The target is a TonB C-terminal domain-containing protein from Phyllobacterium, possibly just one domain of it. Its site combines a helix face, a neighbouring strand and nearby loops.

Target sequence: MFGRAVIALSLAIPLGTSAVQASDKEALDLQVQAIAQKIRLSIQACWNIPDMRKDIARTVTVKFKLDKDGTIIGKPEIIKPSKAKSFDLLAKSSIRAIIRCAPYSVIAENPALYDELKEIIINFSSPEN

Starting minibinder, 94 residues: MSEEERKTVYLDQSYDNNNLVLAPLRSGRYALIWTDKGGNIKVLQVAKDEEKLREKQKKVLKKLKGKSEEEAEEIIEEVKEEIEEEEEEEEEEQ

Folding the sequences together gives this model.
Amino acid sequence: MFGRAVIALSLAIPLGTSAVQASDKEALDLQVQAIAQKIRLSIQACWNIPDMRKDIARTVTVKFKLDKDGTIIGKPEIIKPSKAKSFDLLAKSSIRAIIRCAPYSVIAENPALYDELKEIIINFSSPEN
Amino acid sequence: MSEEERKTVYLDQSYDNNNLVLAPLRSGRYALIWTDKGGNIKVLQVAKDEEKLREKQKKVLKKLKGKSEEEAEEIIEEVKEEIEEEEEEEEEEQ
């Protein structure tokens, strides 16, 4: 009654991904990216985007490190700081978003991948419009 | 990329909430990845040519502009099919 439909569903999944040919090493990187995107979405939910439409600074790059429970180790670090106007506003809002949404529990849910996920560089950008 | 650089995860967070990102892989290739609101990803393409993928990213972002989540999913499926057709045609020409 249900056995044929269940088997068909499992066969469809491999075909949907087979068009993207990735090595075992690339498959690991894609798995890490899937988990990291959940961290990004959490940060997005905490990000109070400043009004940057008229300002020159458009990007801030922040590096942060995570412990095994998803808490931040030390303080997030600004990489390649800029002298552009309003850089400090974007940088402060970005760092605040990272701190406010910690801990990132998805790290603890994936302990086998901790070494791959523990150091994150995230680029925050505002629209150019 | 050095081995230490490849242990770092790179993320992009934009103001307009675009969920289409280009991720470097340890192989030296790049992945064009779409992410839904639940954090599920679809890999649209993996290729070595970063600039070709960035141009495709820009084209797809234009298609996604102003679209609902349901419409975006339909667009992403269409884009994935188009990329698969393009890759098949390129292989036959070689």
């Amino acid at each position: 009654m249900f056995g044929r439909a269940v088997i068909a569903l499992s066969l469809a999944i491999p075909l949907g991904t087979s068009a993207v040919q990735a090595s075992d090493k690339e498959a690991l990187d894609l798995q890490v990216q899937a988990i990291a995107q959940k961290i990004r979405l959490s940060i997005q939910a905490c990000w109070n985007i400043p009004d940057m439409r008229k300002d020159i600074a458009r990007t801030v790059t922040v590096k942060f490190k995570l412990d095994k429970d998803g808490t931040i180790i030390g303080k997030p670090e600004i990489i390649k700081p800029s002298k552009a106007k309003s850089f400090d506003l974007l940088a402060k809002s970005s760092i605040r978003a990272i701190i406010r949404c910690a801990p990132y529990s998805v790290i603890a849910e994936n302990p086998a991948l901790y070494d791959e996920l523990k150091e994150i560089i995230i680029n925050f950008s505002s629209p150019e419009n | 990329m050095s081995e230490e650089e490849r242990k770092t995860v790179y993320l992009d967070q934009s103001y307009d909430n675009n969920n289409l990102v280009l991720a470097p892989l340890r192989s030296g290739r790049y992945a064009l990845i779409w992410t839904d609101k639940g954090g599920n990803i679809k890999v649209l393409q993996v290729a070595k040519d970063e600039e070709k993928l960035r141009e495709k990213q820009k084209k797809v972002l234009k298609k996604l502009k102003g679209k609902s989540e349901e419409e975006a999913e339909e667009i992403i499926e269409e884009v994935k099919e188009e990329i698969e057709e393009e890759e098949e045609e390129e292989e036959e020409e070689q």

All structures and binding effects here come from computation rather than measurement. Each variant is compared with the template, the best design so far, and every swap is in the binder.

What impact does Val46Ile have on binding strength?

Predicted strength is about the same, so the template stays. On the binder's fourth strand, Val46 only grazes target Glu26, while the longer isoleucine rests against target Val20. That added nonpolar contact brings no clear benefit.

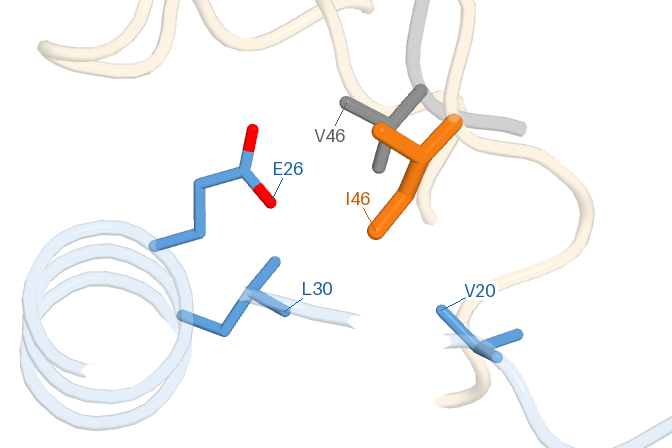
Val46Ile near target Val20, Glu26 and Leu30, with the old side chain gray, the new one orange and target residues blue. In every panel, a dashed line is a polar contact in that particular model; only those that persist from model to model count as bonds in the text.

Do Val9Tyr, Ser14Leu, Asp36Ile and Glu87Gly together compromise binding?

Yes, the variant is predicted to bind worse and is dropped. In the binder's first strand, Val9 packs against target Leu117 and forms backbone hydrogen bonds with target Glu119 and Ile121. Tyrosine reaches instead to target Asp29, Val32 and Gln33, losing the backbone bond to Glu119. Its bulk may disturb the strand pairing, though the other swaps, all at marginal contacts, could contribute.

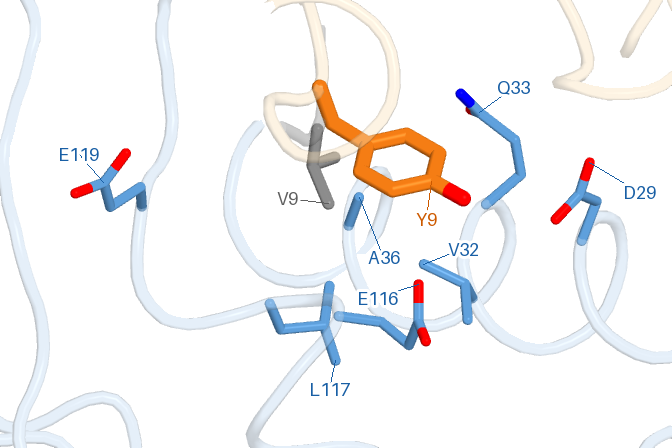
Val9Tyr among target Asp29, Val32, Gln33, Leu117 and Glu119.

Is a variant with Thr8Lys, Tyr10His, Val43Pro and Gln45Asn worth synthesizing for tighter binding?

Likely so: predicted binding improves, and it becomes the template. Lys8 loses threonine's hydrogen bond to target Glu119 and sits near the like-charged target Lys63. His10 still lies against target Ile121, Pro43 still meets target Leu30, and position 45 makes no lasting contact. Elsewhere, binder Val9 gains packing with target Ile120, and binder Ile33 with target Leu30. This may outweigh the losses, but no single swap can be credited.

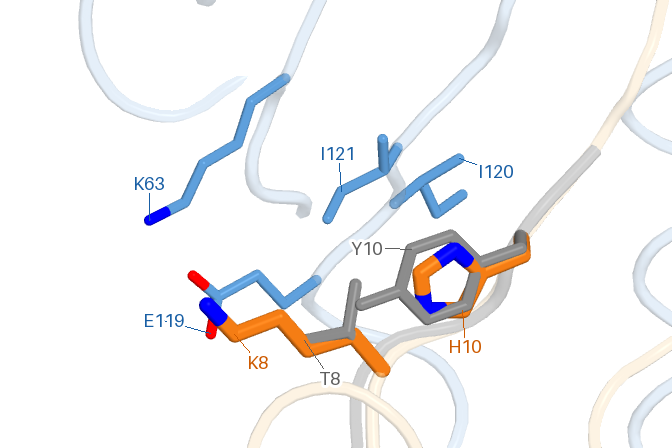
Thr8Lys and Tyr10His beside target Lys63, Glu119, Ile120 and Ile121.

How do Ser14Tyr, Ile33Val, Asp36Tyr and Pro43Ile affect the thermodynamic favourability of binding?

It goes down in the prediction, and the template stands. Tyr14 gains contact with target Ser125, Ile43 keeps target Leu30, and Tyr36 loses a faint touch with target Leu41. On the third strand, shortening Ile33 to valine gives up its packing with target Gln33 and most of its contact with Leu30. Thinner coverage of the target helix is one plausible cause.

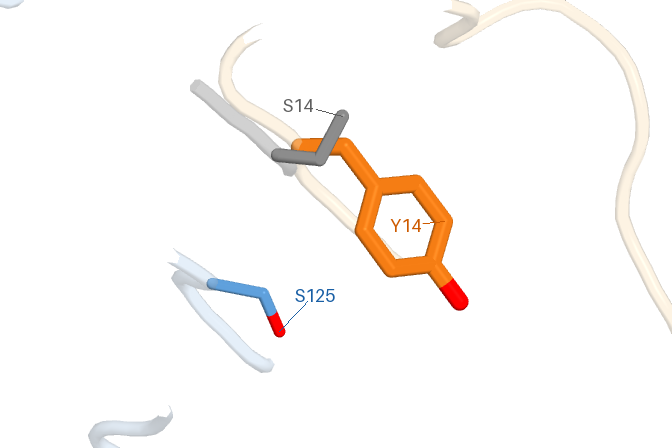
Ser14Tyr next to target Ser125.

What does Leu11Pro do to binding?

It severely impairs predicted binding and is discarded. Leu11, in the first strand, nestles among target Ala36, Arg40, Ile120 and Ile122, while its backbone pairs with target Ile121 and Asn123. The variant cannot be placed reliably on the target. Proline lacks both an amide hydrogen and leucine's reach, so it probably damages pairing and packing at once.

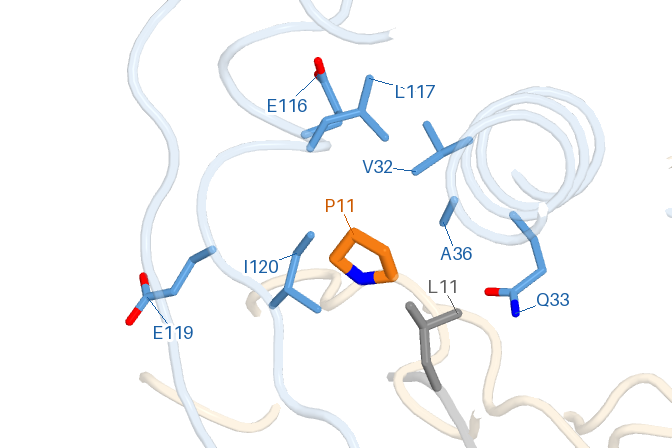
Leu11Pro laid onto the template's pose, with target Gln33, Ala36, Leu117 and Ile120.

What is the impact of His10Met, Leu11Asn, Asp12Glu and Ile41Leu on binding strength?

Predicted strength falls sharply, with no dependable bound structure, and the template is retained. In the template, His10 contacts target Ile121, Asp12 hydrogen-bonds to target Asn123, and Ile41 covers target Leu30, Ala34 and Gln37. Putting polar asparagine in Leu11's largely nonpolar surroundings is a likely cost, although the four swaps cannot be separated.

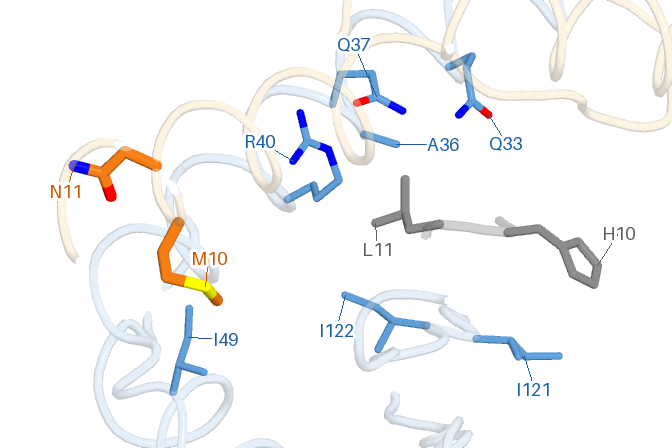
Leu11Asn and His10Met laid onto the template's pose, with target Ala36, Arg40, Ile121 and Ile122.

Is binding compromised by Asp12Glu, Asn17Lys, Lys37Ile and Glu91Ile?

No, the variant roughly matches the template in predicted binding, but does not replace it. Glu12 loses aspartate's hydrogen bond to target Asn123, while Lys17, in a loop, gains contact with target Gln44. Neither new isoleucine engages the target steadily. The Asp12 bond therefore seems dispensable, or is offset by the new contacts.

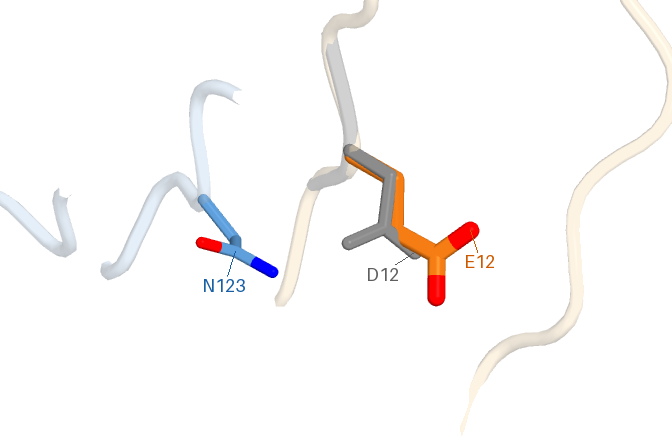
Asp12Glu beside target Asn123.

Is Thr35Val worth making if the goal is tighter binding?

Probably yes: it is predicted to bind better and becomes the template. Both residues lie against target Gln37 from the binder's third strand. Valine keeps threonine's branched shape but replaces its hydroxyl with a methyl, which may suit the aliphatic part of that glutamine and cost less to bury. Binder Asn40 also gains a hydrogen bond to target Lys38, while binder Leu11 loses contact with target Ile120.

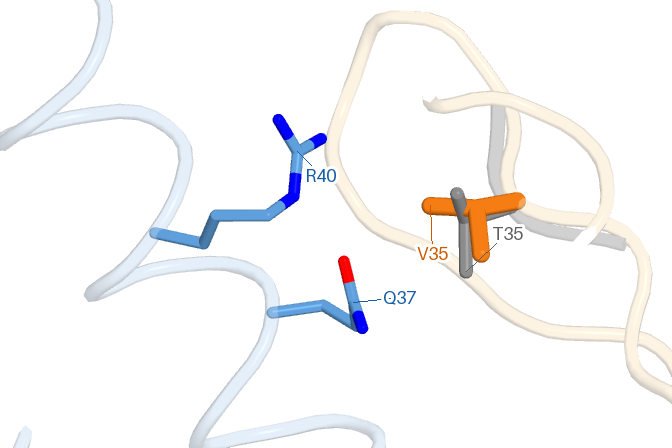
Thr35Val near target Gln37 and Arg40.

How is the favourability of binding affected by Asp12Lys, Arg26Lys, Ala31Met and Gly39Ser?

Computed favourability drops steeply, and the swaps are rejected. In the template, the loop residue Arg26 packs against target Lys25 and forms a salt bridge with target Asp29. Lysine keeps the charge but may miss that geometry. Lys12 reverses a charge beside target Asn123, and the other swaps enlarge small residues close to the target helix. Without a trustworthy model of the bound variant, the cause stays open.

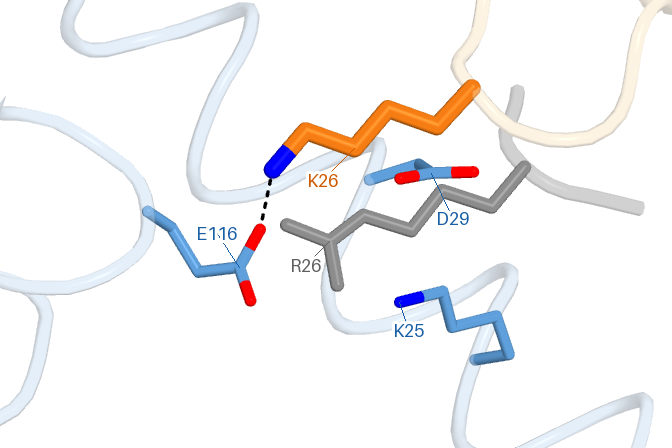
Arg26Lys with target Lys25, Asp29 and Glu116.

What do Glu5Asn, Ile33Leu, Pro43Ile and Leu44Ile do to binding?

They impair it in the prediction, so the template holds. Leu33 still meets target Gln33, Ile43 still meets target Leu30, Ile44 still brushes target Val20, and Asn5 loses only a glancing contact with target Ile121. These contacts do not explain the decline. Both variants containing Pro43Ile so far fare worse, but neither isolates it.

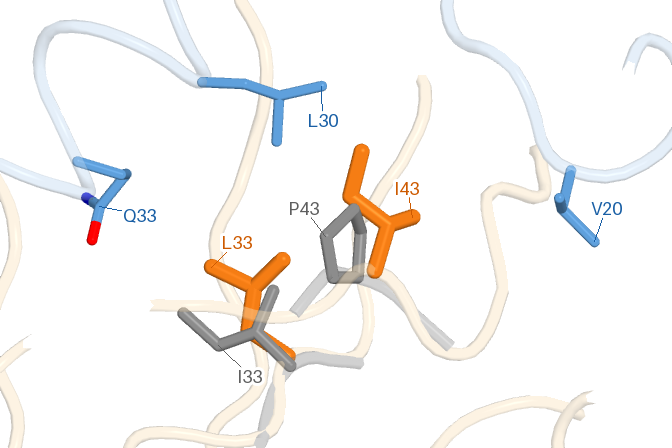
Pro43Ile and Ile33Leu near target Val20, Leu30 and Gln33.

What impact does Val46Ile have on the binding strength of the current template?

Predicted strength is again essentially unaffected, and valine stays. Isoleucine trades a faint contact with target Glu26 for packing against target Val20 and Ala22. Extra contact with this target loop appears to count for little.

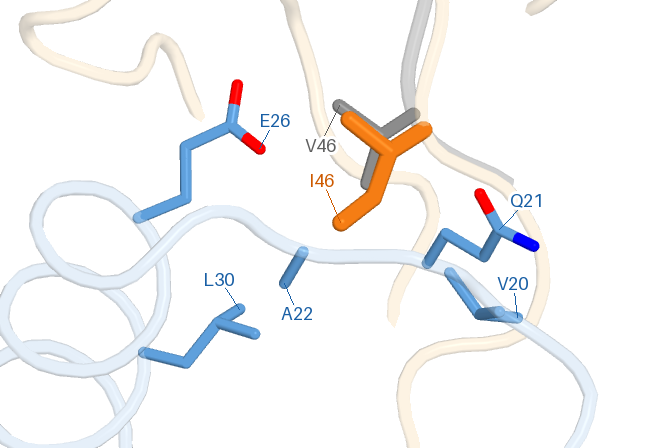
Val46Ile with target Val20, Gln21, Ala22, Glu26 and Leu30.

Do Lys8His, Val9Phe, Ser14Asn and Glu87Phe compromise binding relative to the template?

Yes, modelled binding weakens, and none is kept. His8 and Asn14 gain hydrogen bonds to target Glu119 and Ser125 respectively, while Phe87 has no stable contact. Phe9 preserves the backbone pairing but exchanges target Ile120 for Val32, Gln33 and Ala36, and binder Ala23 loses contact with target Gln33. As with tyrosine, a ring at position 9 may crowd the target helix, though its effect alone is unknown.

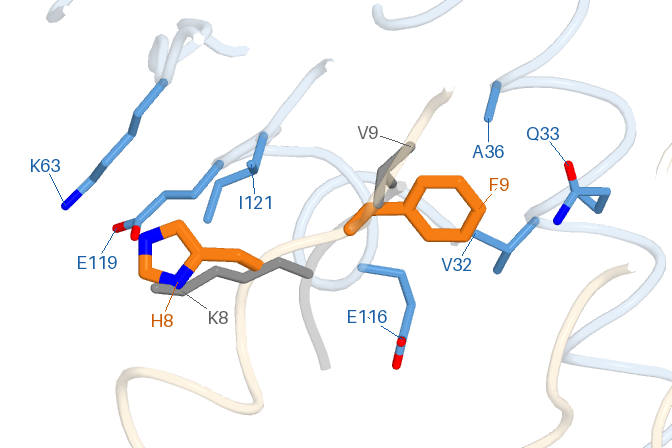
Val9Phe and Lys8His among target Val32, Gln33, Ala36, Lys63 and Glu119.

Would Gln13Pro be worth synthesizing for tighter binding?

No, it is expected to bind far worse and is set aside. Gln13, in the first strand, hydrogen-bonds to target Arg40 and Gln44, packs against target Trp47, Ile122 and Phe124, and pairs its backbone with target Asn123 and Ser125. Proline retains some packing but none of those hydrogen bonds. Binder Tyr15 also loses its backbone bond to target Ser125, suggesting that this end of the pairing comes apart.

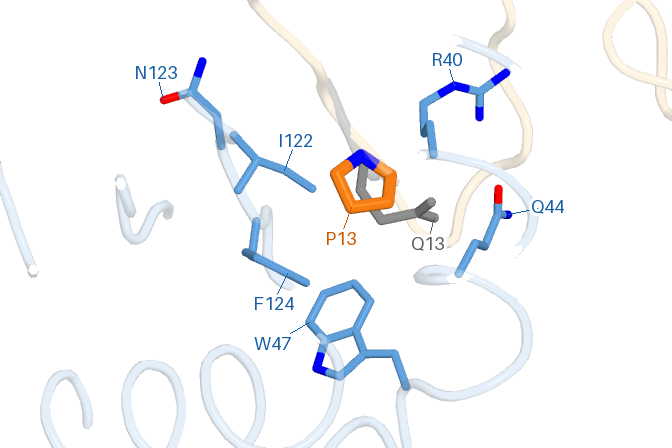
Gln13Pro among target Arg40, Gln44, Trp47, Ile122, Asn123 and Phe124.

How does thermodynamic favourability respond to Lys8Glu, Tyr15Arg, Arg29Leu and Glu88Asp?

It is predicted to go down, leaving the template in place. Glu8 forms a salt bridge with target Lys63 but also lies near the like-charged target Glu119. Arg15 keeps target Ile49 and loses tyrosine's packing with target Pro127. Leu29 forfeits both a salt bridge to target Glu26 and a hydrogen bond to the backbone of target Gln21, while position 88 remains uninvolved. The losses at 15 and 29 plausibly outweigh the new charge pair.

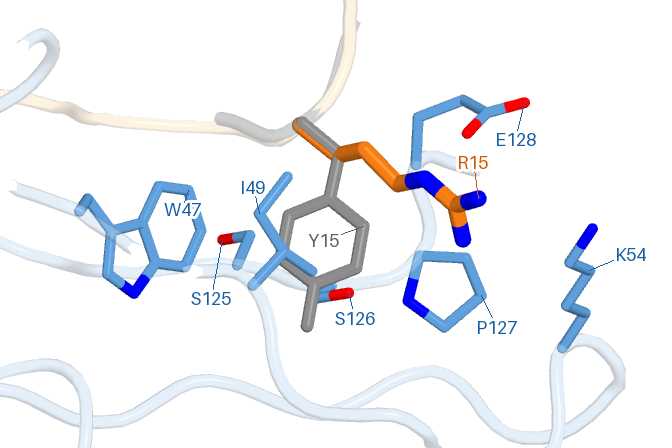
Tyr15Arg near target Trp47, Ile49, Ser125 and Pro127.

What does Lys8Gln do to binding?

It leaves predicted binding about unchanged, so lysine remains. Glutamine removes the like-charge encounter with target Lys63 and hydrogen-bonds to target Glu119, keeping the packing against Glu119 and Ile121. The neater chemistry brings no evident gain, suggesting that this loop position is fairly tolerant.

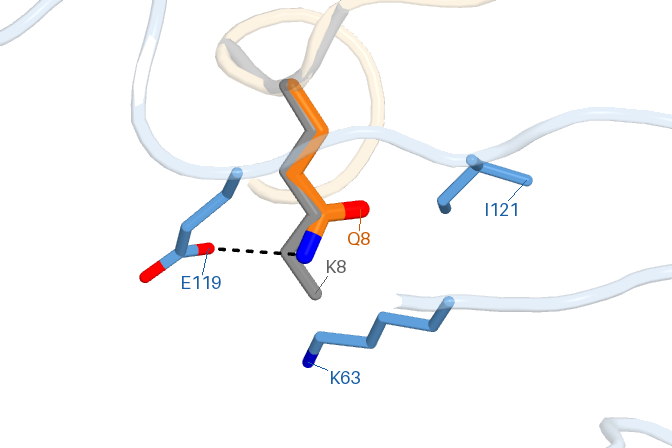
Lys8Gln beside target Lys63, Glu119 and Ile121.

What impact do Val9Asp, Gln13Asp, Tyr15Phe and Glu88Lys have on binding strength?

Predicted strength decreases greatly, no convincing bound arrangement emerges, and the template is kept. Asp9 puts a charge where valine meets target Leu117 and Ile120, and Asp13 may be too short to reproduce glutamine's network. These seem likelier causes than the hydroxyl removed at position 15 or the charge reversed at the noncontacting position 88, but none is tested alone.

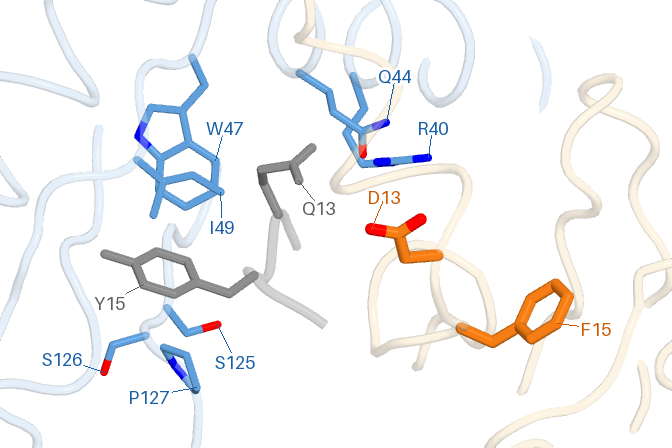
Gln13Asp and Tyr15Phe laid onto the template's pose, with target Arg40, Gln44, Trp47, Ile49 and Pro127.

The best design overall carries Thr8Lys, Tyr10His, Thr35Val, Val43Pro and Gln45Asn. It is predicted to bind far better than the start, with a confidently modelled interface.

Final sequence: MSEEERKKVHLDQSYDNNNLVLAPLRSGRYALIWVDKGGNIKPLNVAKDEEKLREKQKKVLKKLKGKSEEEAEEIIEEVKEEIEEEEEEEEEEQ

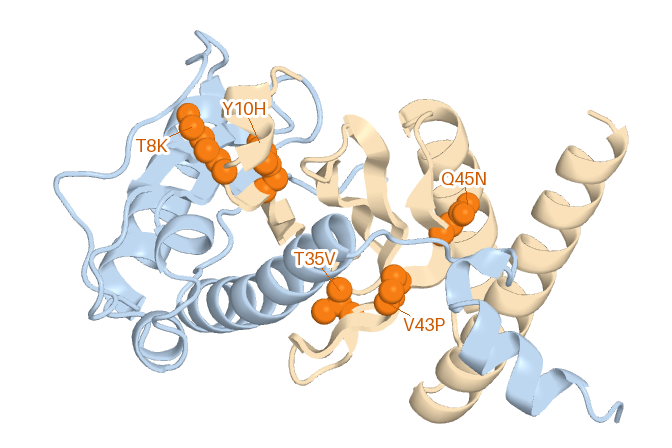
The final complex, with the target pale blue, the binder pale orange and side chains that differ from the start as orange spheres.

Against this target, the predictions favour a binder strand that pairs with the target backbone from Glu119 to Ser125. That strand does best with compact, nonpolar valine at 9, leucine at 11 reaching between the target's helix and strand, and glutamine at 13 bonding to target Arg40 and Gln44. Along the target helix, they favour nonpolar binder residues: valine over threonine at 35, supported by Ile33, Ile41 and Pro43. Less directly, they support keeping binder Tyr15 against target Pro127, and binder Arg26 and Arg29 opposite target Asp29 and Glu26 respectively.

The clearest thing to avoid is proline at binder position 11 or 13. Combined swaps also argue, less firmly, against rings or a negative charge at 9, asparagine at 11, aspartate at 13 and isoleucine at 43. An added contact at binder position 8 or 46 is not enough on its own to improve predicted binding.